# A nanobody against a bacterial four-helix bundle

## The helical surface

The binder covers a face of a bacterial four-helix bundle protein where helices run side by side, exposing aliphatic and aromatic side chains among polar and charged ones. It is a 114-residue nanobody (VHH), numbered sequentially like the target rather than by an antibody scheme.

Target sequence: MIFPSDERYALSDQLKRSANAIIANIAESHGRYAYKDKVRVLYIARGEIVETRSHLAVAYGRDYIKQSTFTDLNRRYTMLTQSLNLYIKNLQSK

Starting nanobody: DVQLQESGGGLVQAGGSLRLSCAASGSTLSDLFVGWWRQAPGKEREFVARIDLFGSTTLADSVKGRFTISIDSAENTLALQMNRLKPEDTAVYYCFAFFGGFYWGQGTQVTVSS

A model of the two together, with the target as the first chain:
């Protein structure tokens, strides 16, 4: 994925920050002992997914990324959301 | 269910290179959060490298500039290219993925002799 060289650093930085935060929070949840702590951190990861998808939609609306790239990434983040919700649900059933 | 299998480990002299591979079955790697962790004897497992769904890579500071992580979509494998290896890189290297839970491979031993 390529942003034009003179595009706003703010959008690119926010997208990178929120996307990285998803993985960081999922990984941190793995290291937590208590199921309630795991779920709390996973809810943070879920919020970062929503933020990432919002930044992605803005990038697409401004023609910074192609439709095929947006459709593919949107599908991947939808799958991640479903996977994360399943994991949270399984933890909450304990 | 997702199954992961590492390969490519071995014994190498300091300064050498190795390429680790992680083959996945049960899911497409590019649809997952994937990466590499390692565990040296007597130490906790530590992060090495990951790729997010956006395609961005993140490497631990201790391996930046020496290691590269990539996905081969056609072969559905995750690779870790390790250059300028040091004795402190000696560890069991684990591939991981997140999909409804955490999946880990069995690990592959990397030993770097001085």

All structures and effects described here are computed, not measured. Each variant is made from the incumbent, the best design up to that point, and compared with it. Mutations are always in the binder.

## The CDR2 and CDR3 loops

L53I moves the branch point of a CDR2 side chain toward the backbone. The starting design has no dependable pose, so Leu53 has no known partners. Predicted binding after L53I deteriorates. The variant's placement is just as uncertain, and contacts cannot explain the loss.

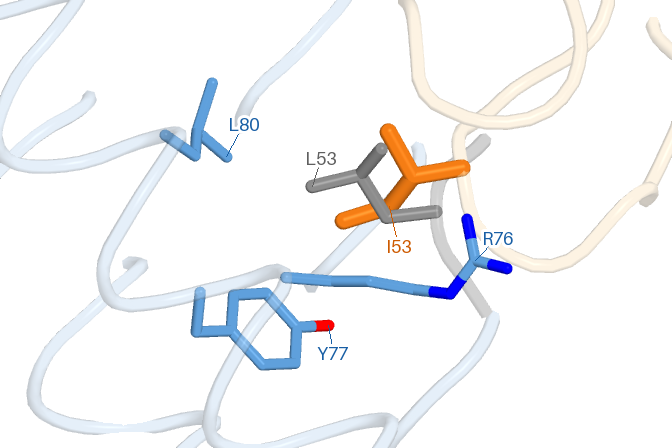
L53I beside the target's Arg76, Tyr77 and Leu80, with the old side chain gray, the new one orange and target residues blue. These views use one predicted model apiece and draw its polar contacts as dashes; the description keeps to bonds found in a majority of the models.

G101Q adds a polar side chain to CDR3 at a glycine whose surroundings are uncertain. The mutation appears to impair modelled binding, and the pose stays unresolved. Glycine permits backbone angles that other residues resist, so the loop may need that freedom.

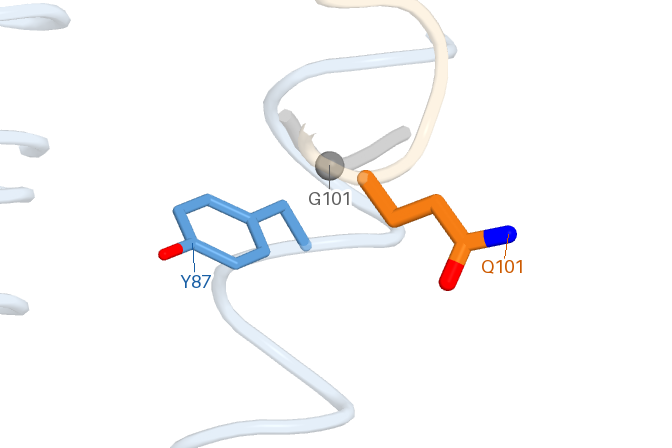
G101Q with the target's Tyr87.

D52N removes a negative charge from CDR2 while keeping the shape of Asp52, whose partners are likewise unknown. Predicted binding goes down. With neither complex reliably placed, the cause remains open.

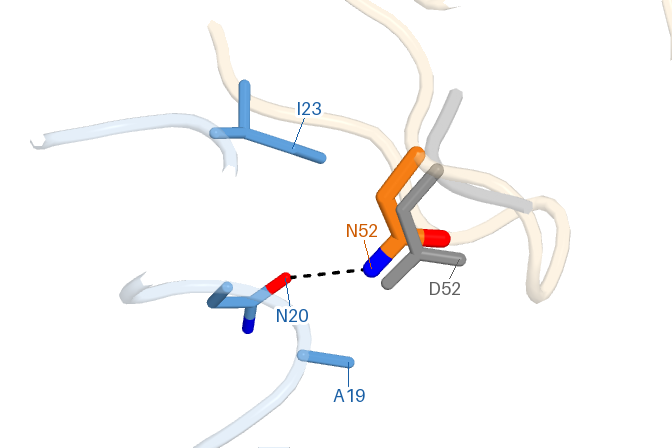
D52N with the target's Ala19, Asn20 and Ile23.

R50Q replaces CDR2's Arg50, also without assigned contacts, with a shorter, neutral amide. It would seem to leave predicted affinity lower. No trustworthy pose emerges, though a loss of side-chain bulk is one possible reason.

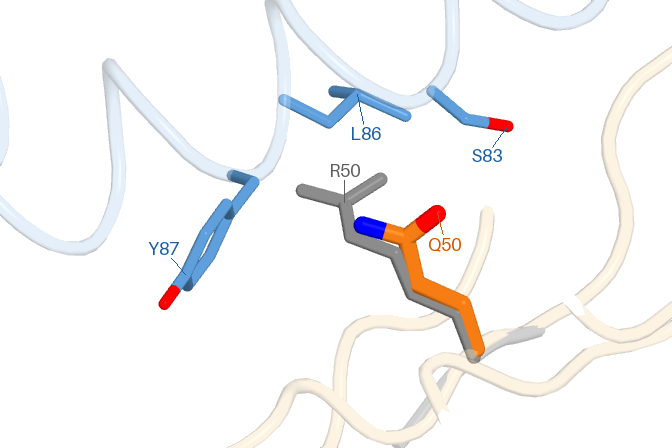
R50Q near the target's Ser83, Leu86 and Tyr87, with the old binder laid onto the new pose.

F102H puts a smaller, more polar ring in place of CDR3's Phe102, whose contacts are undetermined. The computed effect on binding is negative. The pose is still doubtful, so a need for nonpolar ring surface is only a guess.

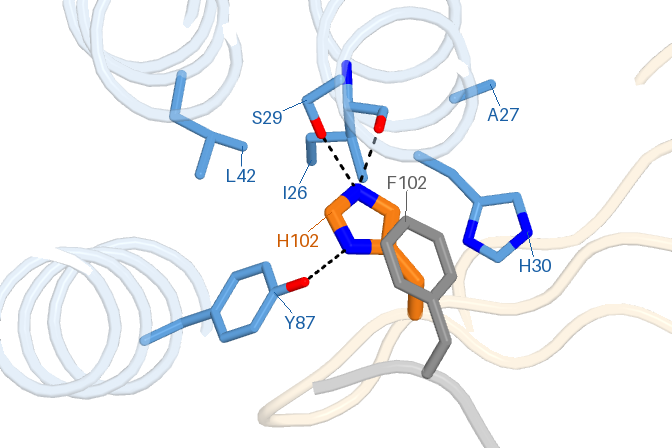
F102H with target residues including Ile26, His30 and Tyr87.

F54D trades a CDR2 aromatic ring, again without established partners, for a short acid. The prediction is unfavorable, and the complex remains poorly defined. Aspartate offers little packing surface and is costly to bury, either of which could matter.

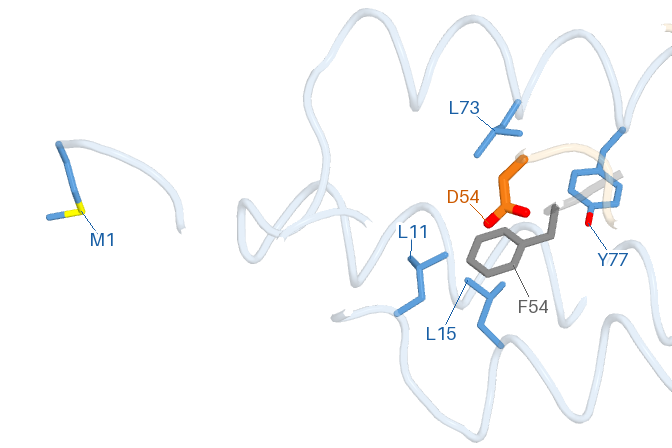
F54D with target residues including Leu15, Leu73 and Tyr77.

## CDR1 and the start of CDR2

F33L changes the starting design's Phe33, a CDR1 residue with no reliable contacts, to a smaller aliphatic one. Predicted binding after F33L improves, and this variant becomes the incumbent. The complex now has a credible pose, with Leu33 resting against the target's Ile23 and Leu80. Leucine probably fits this nonpolar patch between helices better than a rigid ring does.

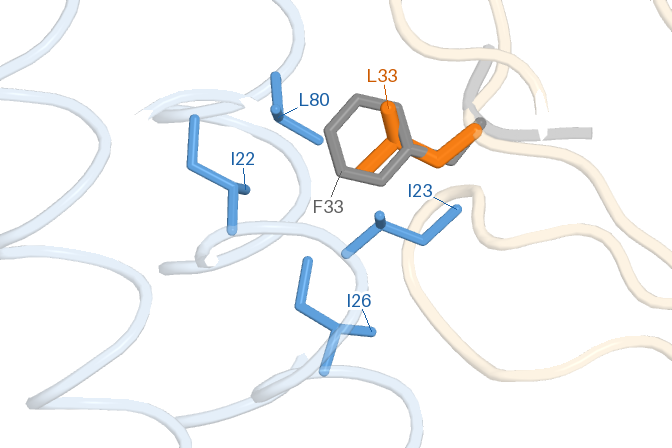
F33L with the target's Ile22, Ile23, Ile26 and Leu80.

S30D/L33K introduces two charges into CDR1. In the incumbent, the backbone of Ser30 hydrogen-bonds to the target's Arg76, while Leu33 lies on Ile23 and Leu80. The pair appears to impair modelled binding severely, and the pose becomes unreliable. Burying lysine against nonpolar side chains is a plausible cause, but this variant alone cannot separate the mutations.

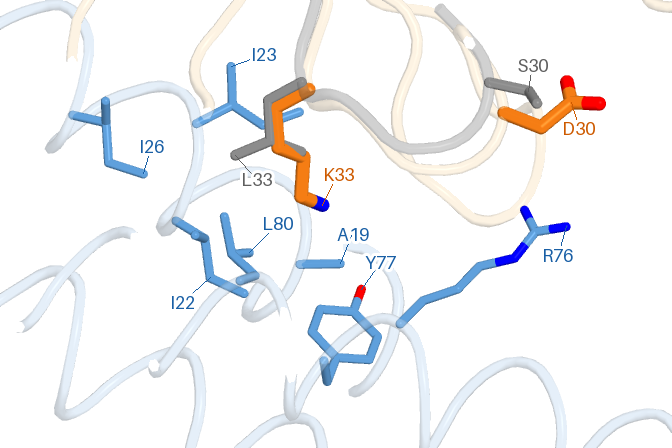
S30D/L33K with target residues including Ile23, Arg76 and Leu80.

S30K places a long, positive side chain on the residue whose backbone bonds to the target's Arg76. Predicted binding stays put. Lys30 lies against Arg76, bringing like charges close together. Added packing may offset the repulsion and the missing hydrogen bond, or the position may simply matter little.

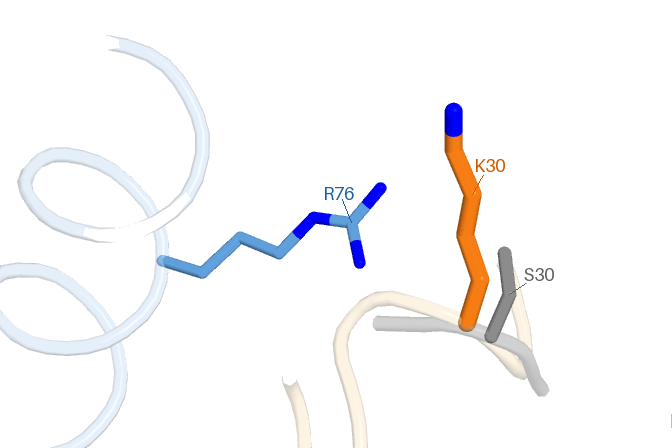
S30K with the target's Arg76.

R50Y substitutes an aromatic residue for Arg50, which in the incumbent hydrogen-bonds to the target's Asn20 and leans on Ile23. It would seem to leave predicted affinity higher, and R50Y joins F33L in the incumbent. Tyr50 makes the same kinds of contact with the same partners, so contacts alone do not explain the gain. A broad, uncharged ring may cover Ile23 better than arginine or glutamine while still offering a polar tip.

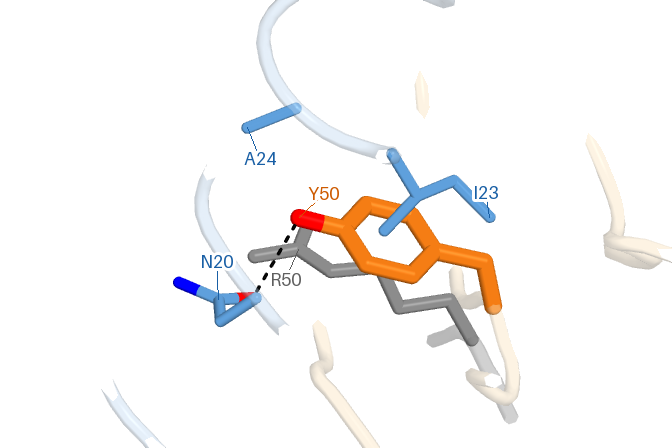
R50Y with the target's Asn20, Ile23 and Ala24.

S30D, now on its own, puts an acid at the serine whose backbone meets the target's Arg76. The computed effect on binding is neutral, so Ser30 stays. Asp30 keeps the backbone bond without forming a salt bridge, and the binder's Asp31 gains contact with the target's Met79. This points to L33K as the likely problem in the earlier pair, although that incumbent lacked Tyr50.

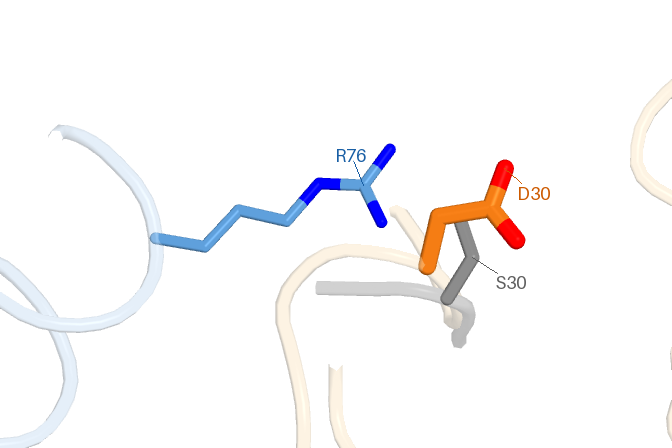
S30D with the target's Arg76.

S30G removes the side chain from the same serine, the backbone partner of the target's Arg76. The prediction shows essentially no effect, and the incumbent is unchanged. Gly30 still makes the hydrogen bond. Since serine, lysine, aspartate and glycine fare alike, the side chain here probably contributes little.

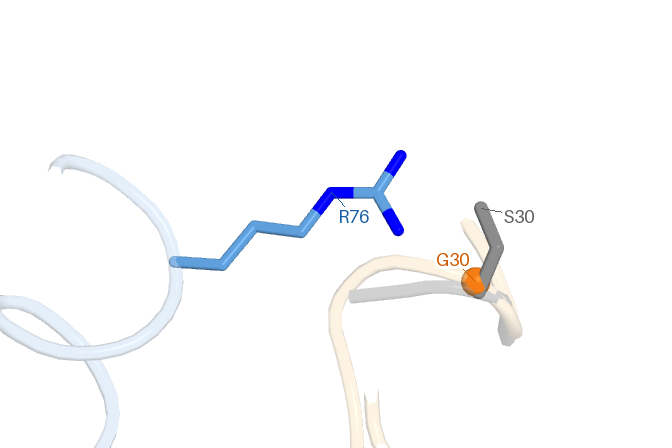
S30G with the target's Arg76.

## CDR2 and CDR3 across the helices

D52T/F98W alters both loops. Asp52 only grazes the target's Ala19 and Asn20, whereas Phe98 sits among Ile26, Leu80, Leu84 and Tyr87. Predicted binding after the pair improves, and both mutations are carried forward. Thr52 settles against Ala19, and Trp98 keeps the partners of Phe98.

Elsewhere, the binder's Thr58 reaches the target's Asn20 and its Phe99 meets Met79 and Leu80, while Tyr50 loses its hydrogen bond to Asn20 and Leu53 leaves Leu80. A larger ring may fill the hydrophobic groove more fully, and threonine's methyl group may suit Ala19, but neither mutation can be credited alone.

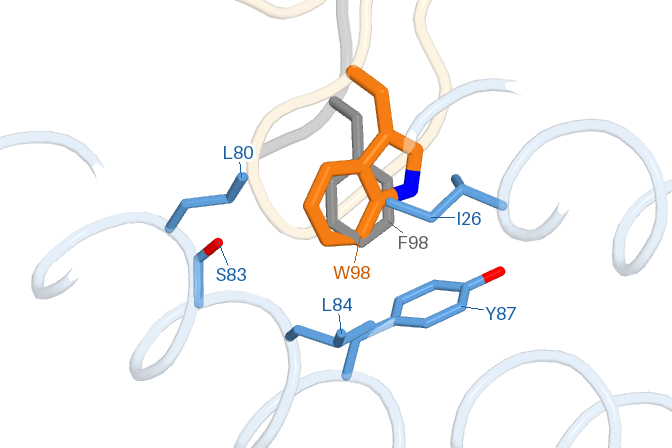
F98W, one mutation of the pair, with the target's Ile26, Leu80, Ser83, Leu84 and Tyr87.

L53E makes an acid of Leu53, which lies against the target's Arg76 and Tyr77 and hydrogen-bonds to Arg76 through its backbone. The mutation appears to impair modelled binding greatly, and no dependable pose remains. Despite the nearby positive charge, this site probably calls for nonpolar packing against the arginine's stem and the tyrosine ring. The earlier result with isoleucine tentatively suggests that shape matters too.

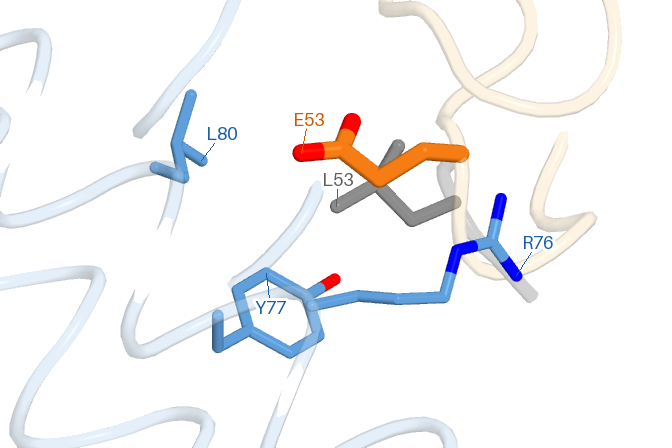
L53E near the target's Arg76, Tyr77 and Leu80, with the variant laid onto the earlier design's pose.

F102Y adds a hydroxyl to a ring that touches the target's Ile26, His30 and Tyr87. Predicted binding holds about level, and the mutation is not kept. Tyr102 retains those contacts and hydrogen-bonds to the backbone of Ile26, while the binder's Thr58 loses contact with Asn20. The new bond may only repay the cost of taking the hydroxyl out of water.

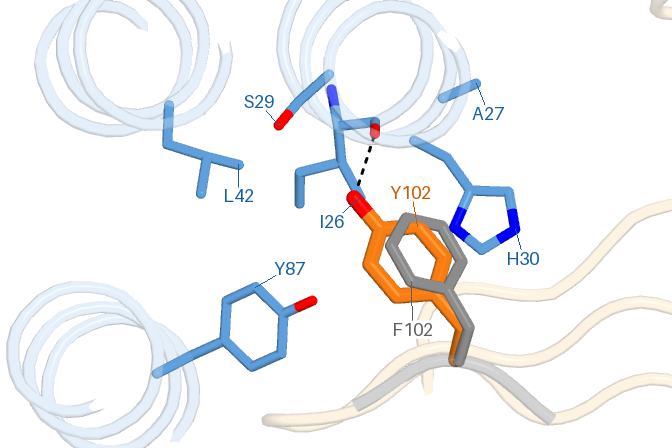
F102Y with target residues including Ile26, His30 and Tyr87.

F54P puts proline in place of the ring that covers the target's Leu15, Ala19 and Leu73. It would seem to leave predicted affinity lower. Pro54 touches Met1 and Leu73 instead, and Leu53 loses its backbone bond to Arg76. The binder's Trp37 and Phe47 newly meet the target's His30 and Ala27, and Thr52 hydrogen-bonds to Asn20, without making up the loss. Like aspartate, proline probably covers too little of this nonpolar patch, and it may also distort the loop.

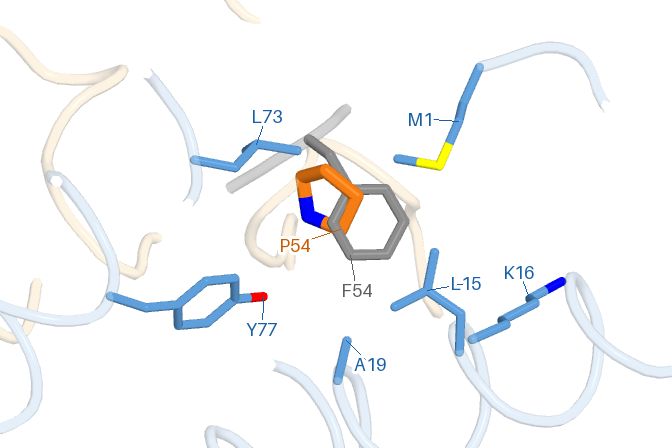
F54P with target residues including Met1, Leu15, Ala19 and Leu73.

F102W enlarges the ring that lies on the target's Ile26, His30 and Tyr87. The computed effect on binding is positive, and the variant becomes the incumbent. Trp102 gives up Tyr87 but spreads over Ile23, Ile26, Ala27 and His30, and it hydrogen-bonds to His30. The binder's Phe96 also reaches Ile23. Histidine and tyrosine can form hydrogen bonds too, yet neither helps, so the indole's greater surface is the likelier advantage.

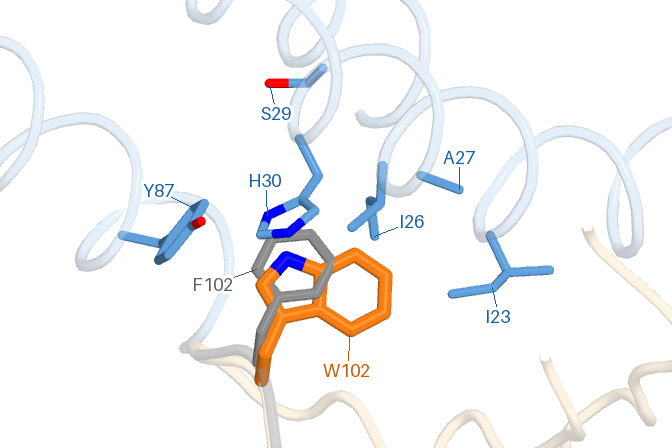
F102W with target residues including Ile23, Ile26, Ala27 and His30.

## Side chains facing Arg76, Ile23 and Leu80

L53P constrains CDR2 at the leucine that rests on the target's Arg76 and Tyr77 and bonds to Arg76 through its backbone. The prediction is strongly unfavorable. Pro53 preserves the hydrogen bond but loses the packing on both residues. The binder's Tyr50 gains contact with Ala24 and its Ser56 bonds to Asn20, while Trp102 slips off Ile23. The backbone bond alone seems insufficient, and with isoleucine and glutamate also faring worse, leucine's particular fit probably matters.

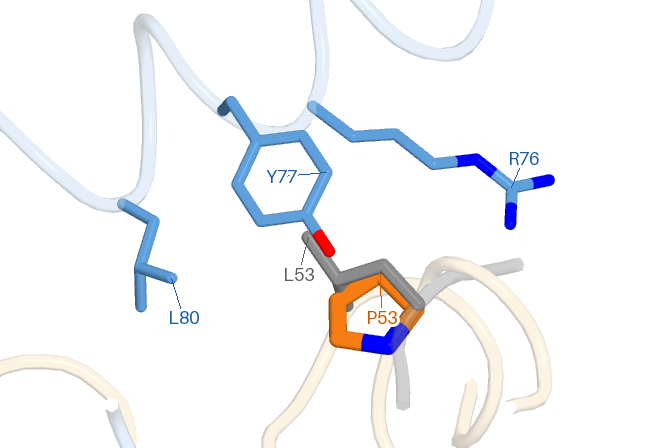
L53P with the target's Arg76, Tyr77 and Leu80.

L33A shortens the CDR1 side chain that spans the target's Ile23 and Leu80. Predicted binding after L33A deteriorates sharply. Ala33 reaches Ile23 but not Leu80, and Trp102 again loses contact with Ile23. Alanine probably leaves a gap between the helices, where phenylalanine seems too bulky and lysine too polar.

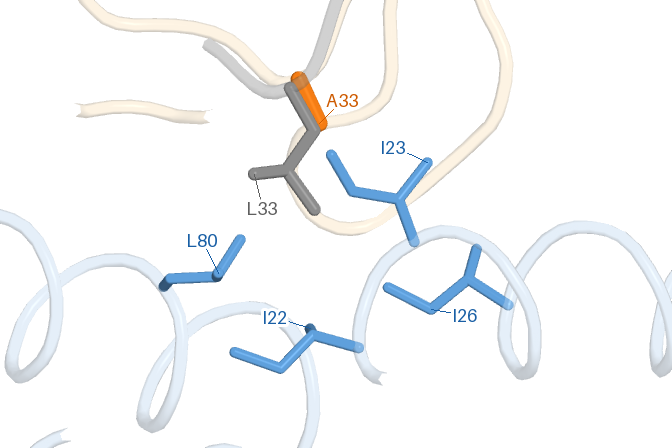
L33A with the target's Ile22, Ile23, Ile26 and Leu80.

## The assembled interface

The best design overall carries F33L/R50Y/D52T/F98W/F102W. It is predicted to bind far better than the starting nanobody, and its modelled interface is well defined.

Final nanobody: DVQLQESGGGLVQAGGSLRLSCAASGSTLSDLLVGWWRQAPGKEREFVAYITLFGSTTLADSVKGRFTISIDSAENTLALQMNRLKPEDTAVYYCFAWFGGWYWGQGTQVTVSS

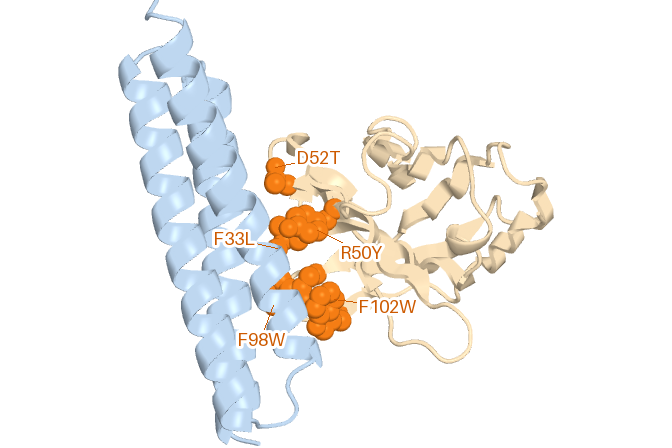
The whole final complex, with the target pale blue, the binder pale orange and side chains that differ from the start as orange spheres.

The predictions favor close nonpolar coverage of the target's Ile23, Ile26 and Leu80. Binder position 33 does best with a medium aliphatic side chain, leucine, spanning Ile23 and Leu80. Position 102 favors tryptophan along the helix from Ile23 to His30, where the binder's Trp104 also rests. Trp98 covers Ile26, Leu80, Leu84 and Tyr87, though its benefit is seen only together with Thr52 on Ala19. The binder's Phe96 and Phe99 extend this packing.

In CDR2, the predictions favor tyrosine at 50, lying on the target's Asn20 and Ile23 and bonding to the Asn20 backbone. They also favor keeping Leu53 against Arg76 and Tyr77, and Phe54 over Leu15, Ala19, Leu73 and Tyr77.

Polar contacts complete the modelled interface. The binder's Asp31 forms a salt bridge with Arg76, the backbones of Ser30 and Leu53 bond to that same arginine, and the Gly100 backbone bonds to Ser83. Binder position 30 tolerates every side chain tried.

The predictions argue against acids or proline at 53 and 54, and against shrinking or, probably, charging position 33. Isoleucine at 53, glutamine at 50 or 101, asparagine at 52 and histidine at 102 are also disfavored, though only on the evidence of uncertain poses.